A nanobody against an anti-anti-sigma factor

Let's begin with the surface our nanobody covers: a mostly helical face of an anti-anti-sigma factor from Gammaproteobacteria. Leucines, phenylalanines and a glycine make up a hydrophobic patch, with serines and charged side chains alongside. Every structure and every change in binding here comes from computational prediction, with nothing measured at the bench.

The target sequence is: MSIQASMSADSQILTINVKGRFDFGSHQEFRSAYERSGLTPRQYVVDLHETDYIDSSALGMLLLLRDHAGGDSADIRIVHCNPDVRKVLSISNFEQLFSIE

Our starting nanobody is: EVQLVESGGGLVQPGGSLTLSCAASGFISNILLIAWYRQAPGKKRELVAGVIPQDILLYMDSVKGRFTISRDNAKNSVYLQMNSLRAEDTAVYYCAAYFLRPGIKSYWGQGTLVTVSS

Predicted structure:
Amino acid sequence: MSIQASMSADSQILTINVKGRFDFGSHQEFRSAYERSGLTPRQYVVDLHETDYIDSSALGMLLLLRDHAGGDSADIRIVHCNPDVRKVLSISNFEQLFSIE
Amino acid sequence: EVQLVESGGGLVQPGGSLTLSCAASGFISNILLIAWYRQAPGKKRELVAGVIPQDILLYMDSVKGRFTISRDNAKNSVYLQMNSLRAEDTAVYYCAAYFLRPGIKSYWGQGTLVTVSS
């Protein structure tokens, strides 16, 4: 299991931790992490501090999360990227769609 | 430039079926997501089904088991087979594609109306 999700005590923030590879093999776990609750948090945090690889499937999965969370009104932070993952996100210009820290 | 054209919408009775088609013209490479969205009157546009790289198919829960998305790469087309249609499936259905370019580029069709009514 490479995906862990936790909801804040006030149900406002959902944090999804991705460990290891963020690729097509993670797609069901990643989708389940944000669809499993009955609630719609105001903010999503994708924590990549233990992520060592990301590919185009993961970029597509991040776009799907954004659509789930409200599209242009979505509040999604991507945090703790290592330099290689951050470079991929920066090259794809994802800071136009996400808050990348 | 990429253009997306939806077709196949129409009036259908509850329990019926429709197949929507989305034909793409122009060069198609570096696809991150091809998806069907729908928007009912007074509602927000919502994702219905999508295809991400490696032909991973994803569905929203309300359509699982009833809708099937498929892709014909030779024809640059994506299809949405809709079965067991319900009144709540009434909406304008849009095809959208997201590409990795310098940045993320998205293209949207004009939409096709699906009405489920007795």

Numbering runs sequentially along each chain, without an antibody scheme. We compare each design with the current lead, which at first is this starting nanobody.

1. We start with I52T in CDR2, where isoleucine rests against the target's G60. In silico, affinity falls far below that of the current lead, and no reliable pose emerges. Glycine has no side chain, so covering it probably takes hydrophobic bulk that the smaller, more polar threonine lacks.

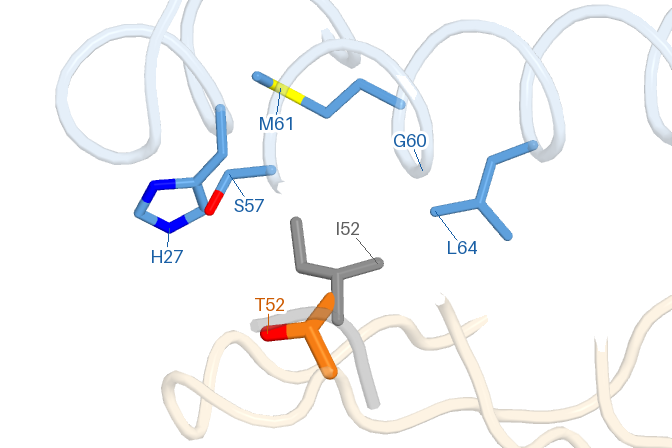
I52T is laid onto the earlier design's pose, with the old side chain in gray, the new one in orange, and target residues H27, S57, G60, M61 and L64 in blue. The close-ups each come from a single predicted structure, whose polar contacts are dashed; the description keeps to bonds found in a majority of the models.

2. Y59W changes a CDR2 tyrosine whose backbone hydrogen-bonds to the target's R31. The substitution seems to hurt predicted binding badly, leaving the pose uncertain. A backbone contact doesn't explain that, though the larger ring may disturb the nanobody's local shape.

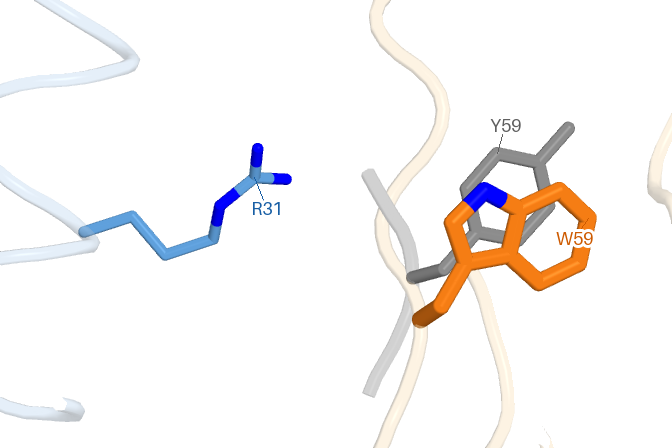
Y59W is shown beside the target's R31.

3. Now take L58F+I104V. In CDR2, L58 lies against the target's R31 and L64, while I104 in CDR3 meets the target's F94 and L97. The modelled complex is far less tight than the current lead, with no dependable pose. Crowding at 58 or lost reach at 104 could be responsible, and we can't separate them.

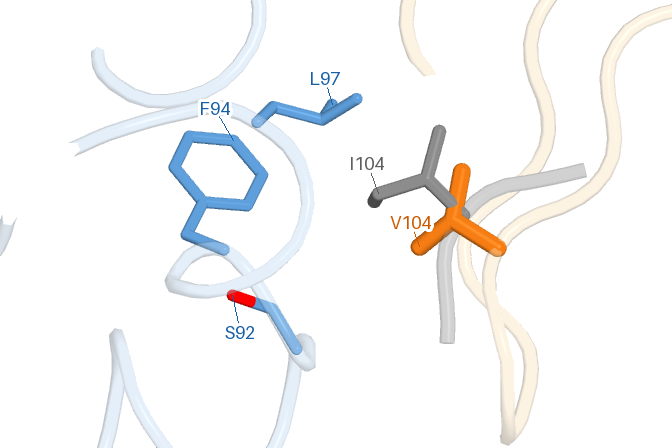
I104V is overlaid on the earlier design's pose, near target residues S92, F94 and L97.

4. I56L alters the CDR2 residue touching the target's F24 and H27. Predicted affinity goes down, and the nanobody can't be placed with confidence. The two side chains are the same size, so the position of the branch probably matters.

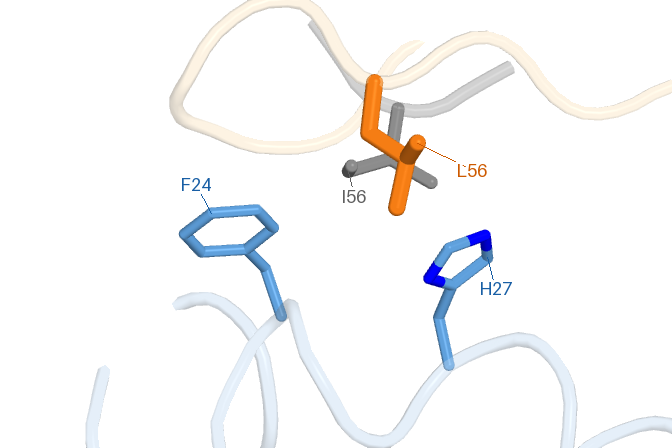
I56L appears with the target's F24 and H27.

5. L32D takes us to CDR1, where leucine contacts the target's S56, L59 and L63. Once it is in the sequence, we expect much lower affinity. There is no trustworthy pose to inspect, but burying a charge against two leucines is likely to be costly.

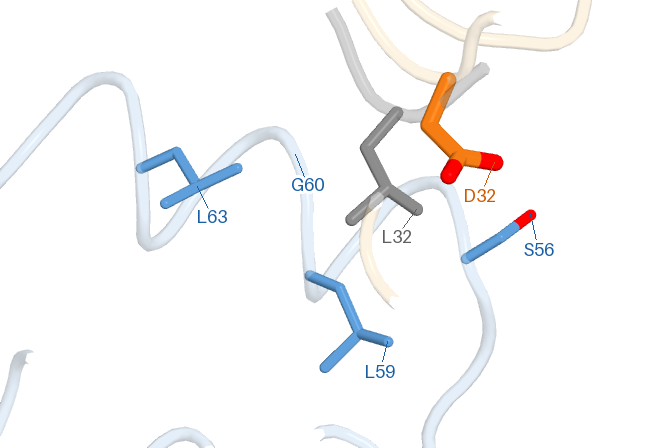
L32D is placed on the earlier design's pose, among target residues S56, L59, G60 and L63.

6. P53S replaces a CDR2 proline that sits against the target's S56 and S57, with a backbone hydrogen bond to the latter. It is worth a look because it impairs predicted binding. The pose becomes uncertain, perhaps because proline's rigid ring helps hold the loop in shape.

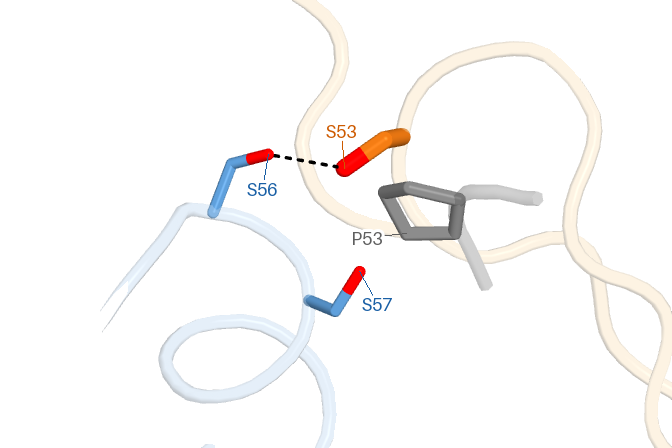
P53S is shown with the target's S56 and S57.

7. Y98R+I104L changes two CDR3 residues: Y98 touches the target's L63, and I104 its F94 and L97. Computed affinity improves, and this becomes the current lead. R98 keeps the L63 contact and forms a salt bridge with the target's D67, despite the target's positive R66 nearby. L104 lies against the target's L63 and L97. Elsewhere, the nanobody's Q54 gains a hydrogen bond to target D55, while its I56 leaves target F24. Either charge pairing or repacking may help, but neither substitution is tested alone.

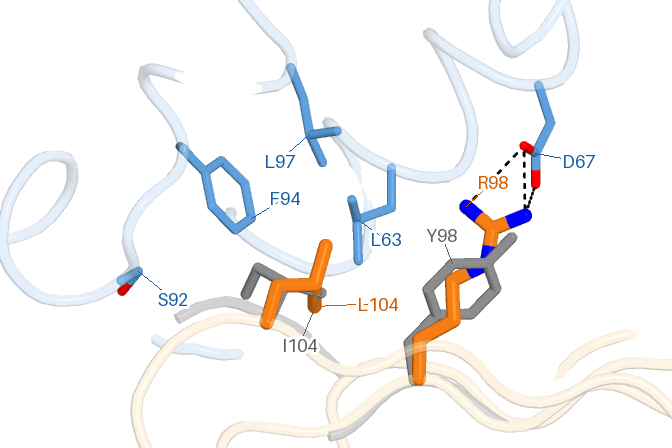
Y98R+I104L appears with target residues L63, D67, S92, F94 and L97.

8. Q54G removes the CDR2 side chain that touches the target's F24 and hydrogen-bonds to its D55. The change seems to hurt modelled binding. Glycine only grazes the target's S57, and although the nanobody's I56 regains F24, its Y59 loses the bond to target R31. Losing glutamine's contacts is the likely cost.

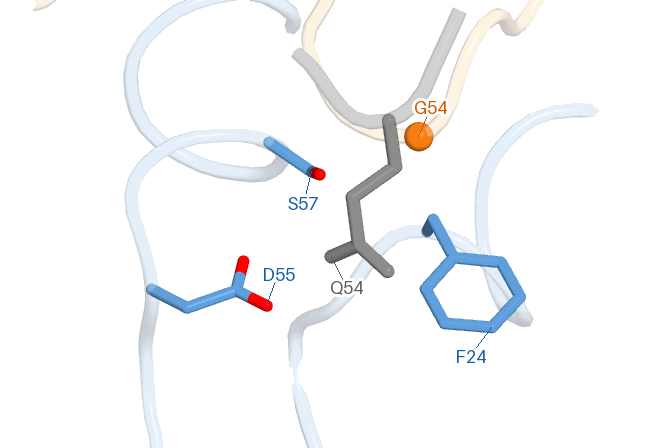
Q54G is shown near the target's F24, D55 and S57.

9. P102G changes a CDR3 proline with no consistent target contact. The complex is predicted to bind more tightly, so we carry this substitution forward. G102 merely brushes the target's I91 and N93, which hardly explains the gain. A more flexible loop may let its neighbours settle better.

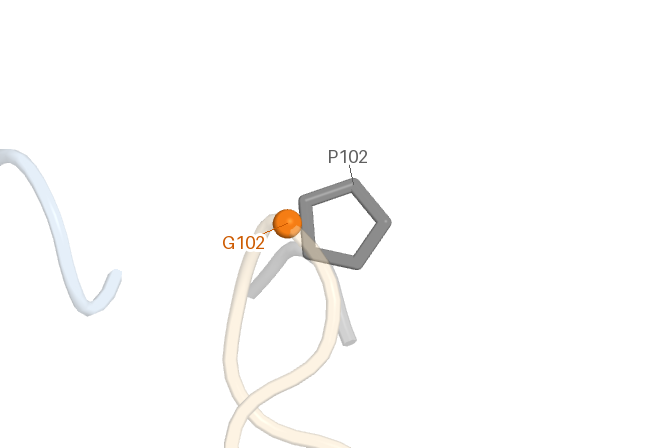
P102G is shown with no target residue close enough to draw.

10. With G102 in place, we return to Q54G, where glutamine still meets the target's F24 and D55. Predicted affinity drops sharply. Again glycine only skims the target's S57, supporting the idea that glutamine's reach matters in both backgrounds.

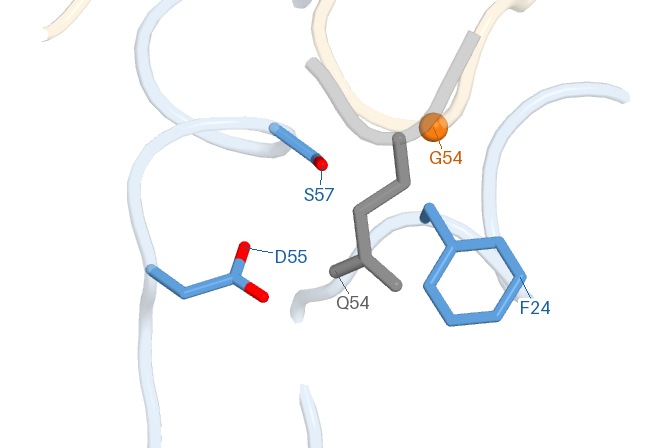
Q54G appears with target residues F24, D55 and S57.

11. L32I reshapes a leucine that now touches the target's S56, L59, L63 and F94. With this substitution, expected affinity is about unchanged, and we keep the current lead. I32 loses F94, and the nanobody's L104 loses target L97, but its L33 and L58 pick up target L63 and R31, respectively. Its D61 also approaches the target's like-charged E35. These shifts may roughly cancel.

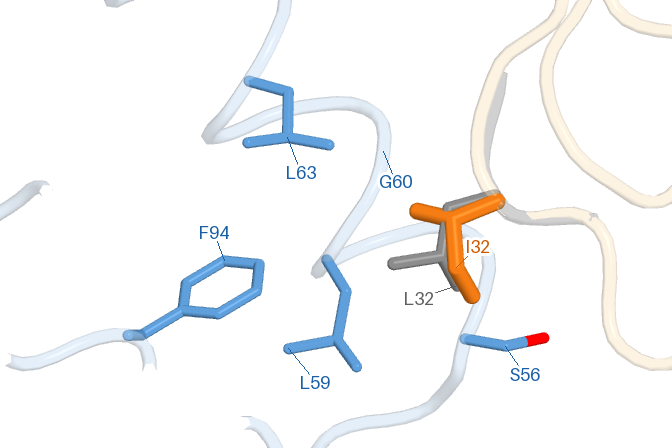
L32I is shown among target residues S56, L59, G60, L63 and F94.

12. Consider P53Q+G103P. P53 sits on the target's S56 and S57, while G103 in CDR3 lightly touches its I91, S92 and N93. What we see is greatly impaired binding in the prediction. Q53 hydrogen-bonds to S56 and P103 meets N93, but the nanobody's L32, I52 and Q54 lose target F94, G60 and F24, respectively. Some contacts form elsewhere, yet removing one proline and adding another may distort either loop.

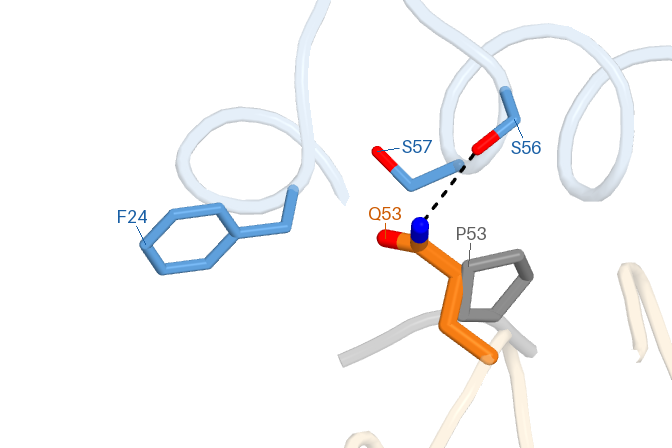
P53Q appears beside the target's F24, S56 and S57.

13. In L33H+R98K, we change a CDR1 leucine touching the target's L64 and the arginine that meets its L63 and D67. In silico, affinity declines steeply, and no convincing pose remains. Histidine may suit the hydrophobic patch poorly, or lysine may fail to reproduce arginine's contacts; the pair can't tell us which.

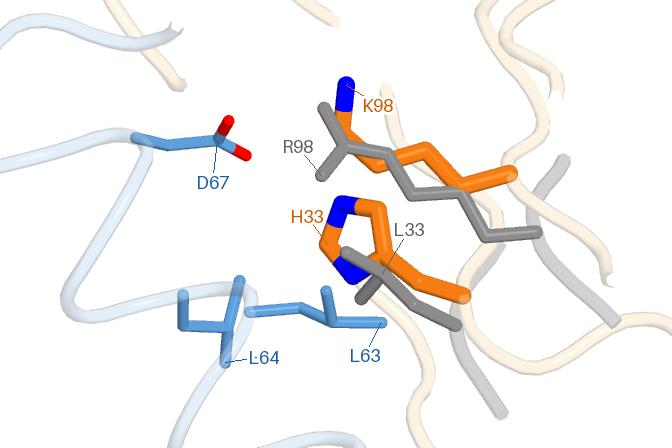
L33H+R98K is shown with target residues L63, L64 and D67.

14. L58D replaces a leucine that by now only grazes the target's H27, R31 and L64. The change seems to help predicted binding, and it joins the current lead. D58 hydrogen-bonds to H27, rests against R31 and L64, and forms a salt bridge with R31. The nanobody's D61 also pairs with R31, and its L33 and I52 gain hydrophobic contacts, although R98 loses its bridge to target D67. A polar group that fits closely probably suits this edge of the patch.

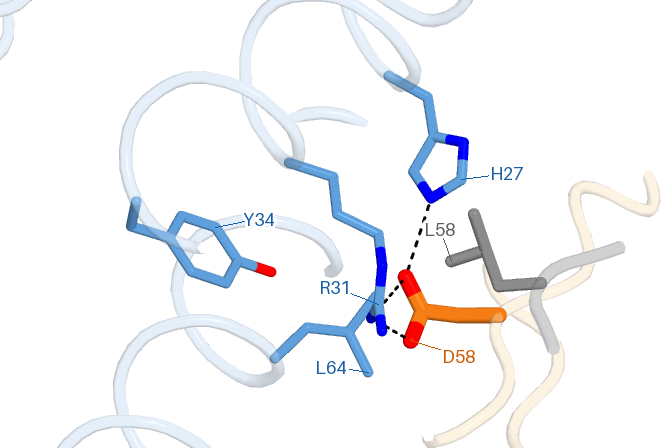
L58D appears among the target's H27, R31, Y34 and L64.

15. Y59K+R98T changes the tyrosine whose backbone bonds to the target's R31 and the arginine lying on its L63. The modelled complex is much weaker than the current lead, with an unresolved pose. Lysine might repel R31, and threonine might fall short of L63, but their effects are entangled.

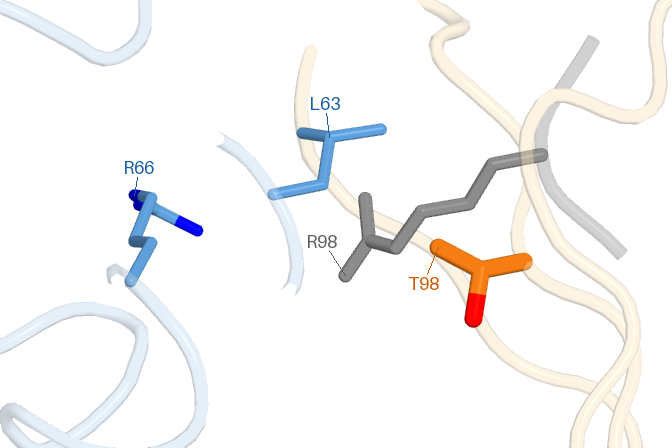
R98T is shown beside the target's L63 and R66.

16. L32H+L104Q replaces two leucines. L32 contacts the target's S56, L59, L63 and F94; L104 contacts its L63 and L97 and shares a backbone hydrogen bond with its S92. Predicted affinity goes down a long way. H32 makes only glancing contacts, and Q104 has no lasting ones. Polar replacements probably cover this hydrophobic surface poorly, though we can't apportion the loss.

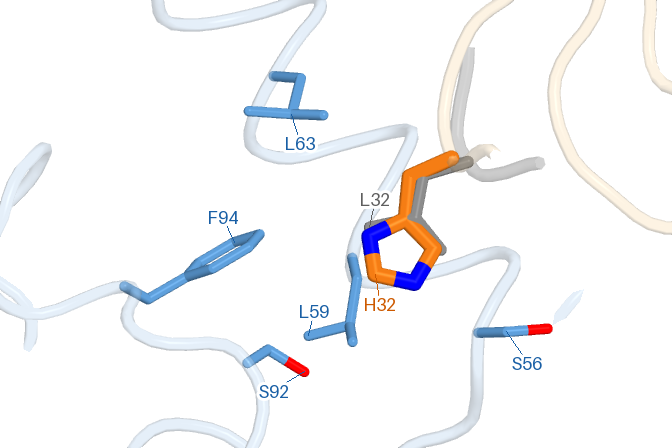
L32H appears with target residues S56, L59, L63, S92 and F94.

17. I52N changes an isoleucine now nestled against the target's G60, M61 and L64. Once asparagine is there, affinity is expected to be far lower, and we get no reliable pose. Together with threonine, this suggests the position needs a substantial nonpolar side chain.

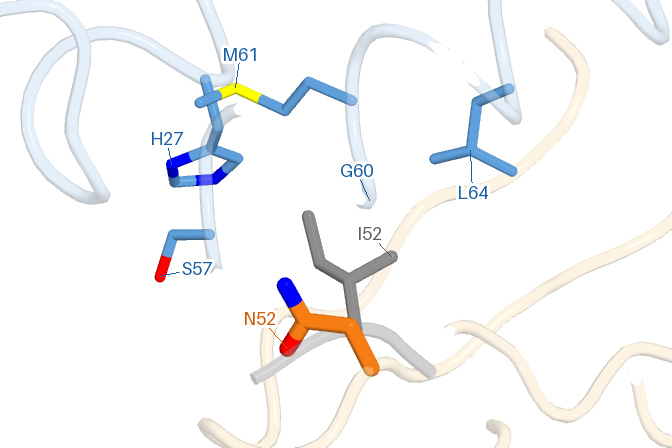
I52N is shown among target residues H27, S57, G60, M61 and L64.

18. D58Y replaces the aspartate that bonds to the target's H27 and R31 and touches its L64. This one is worth a look because it hardly moves predicted binding, so the current lead stays. Y58 still lies against R31 and L64, without the hydrogen bond or salt bridge, and the nanobody's L47 loses target L64. The ring's broad surface may compensate, so a negative charge appears optional.

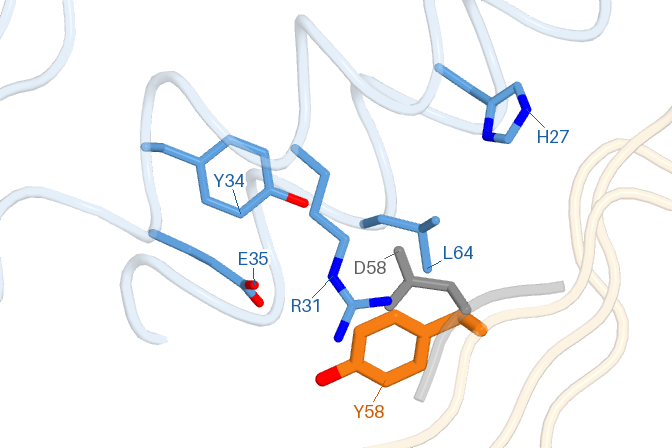
D58Y appears with the target's H27, R31, Y34, E35 and L64.

The best design overall carries L58D+Y98R+P102G+I104L. Its predicted binding is far better than the starting nanobody's, and its interface is modelled with confidence.

Its sequence is: EVQLVESGGGLVQPGGSLTLSCAASGFISNILLIAWYRQAPGKKRELVAGVIPQDILDYMDSVKGRFTISRDNAKNSVYLQMNSLRAEDTAVYYCAARFLRGGLKSYWGQGTLVTVSS

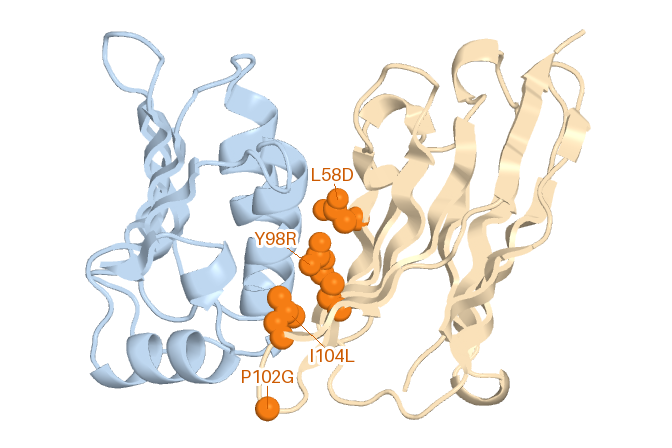
The whole final complex shows the target in pale blue and the nanobody in pale orange, with side chains that differ from the start as orange spheres.

So what does this target want from a binder? The predictions favor hydrophobic cover for its central patch: isoleucine at nanobody position 52 over target G60, leucine or isoleucine at 32, and leucines at 33 and 104, although those two are varied only in pairs. In CDR2, they favor keeping P53 against the target's serines, Q54 and I56 against its F24, and Y59 beside its R31.

Around that patch, they favor aspartate or tyrosine at nanobody position 58, glycine at 102, and arginine at 98 in company with L104. The framework contributes too, with Y37 and L47 meeting target D67 and D61 pairing with target R31, though none of these is varied.

They argue against polar or charged replacements over the hydrophobic patch, against removing the side chain at 54, and against assuming that a similar side chain will do: even I56L and Y59W weaken predicted binding.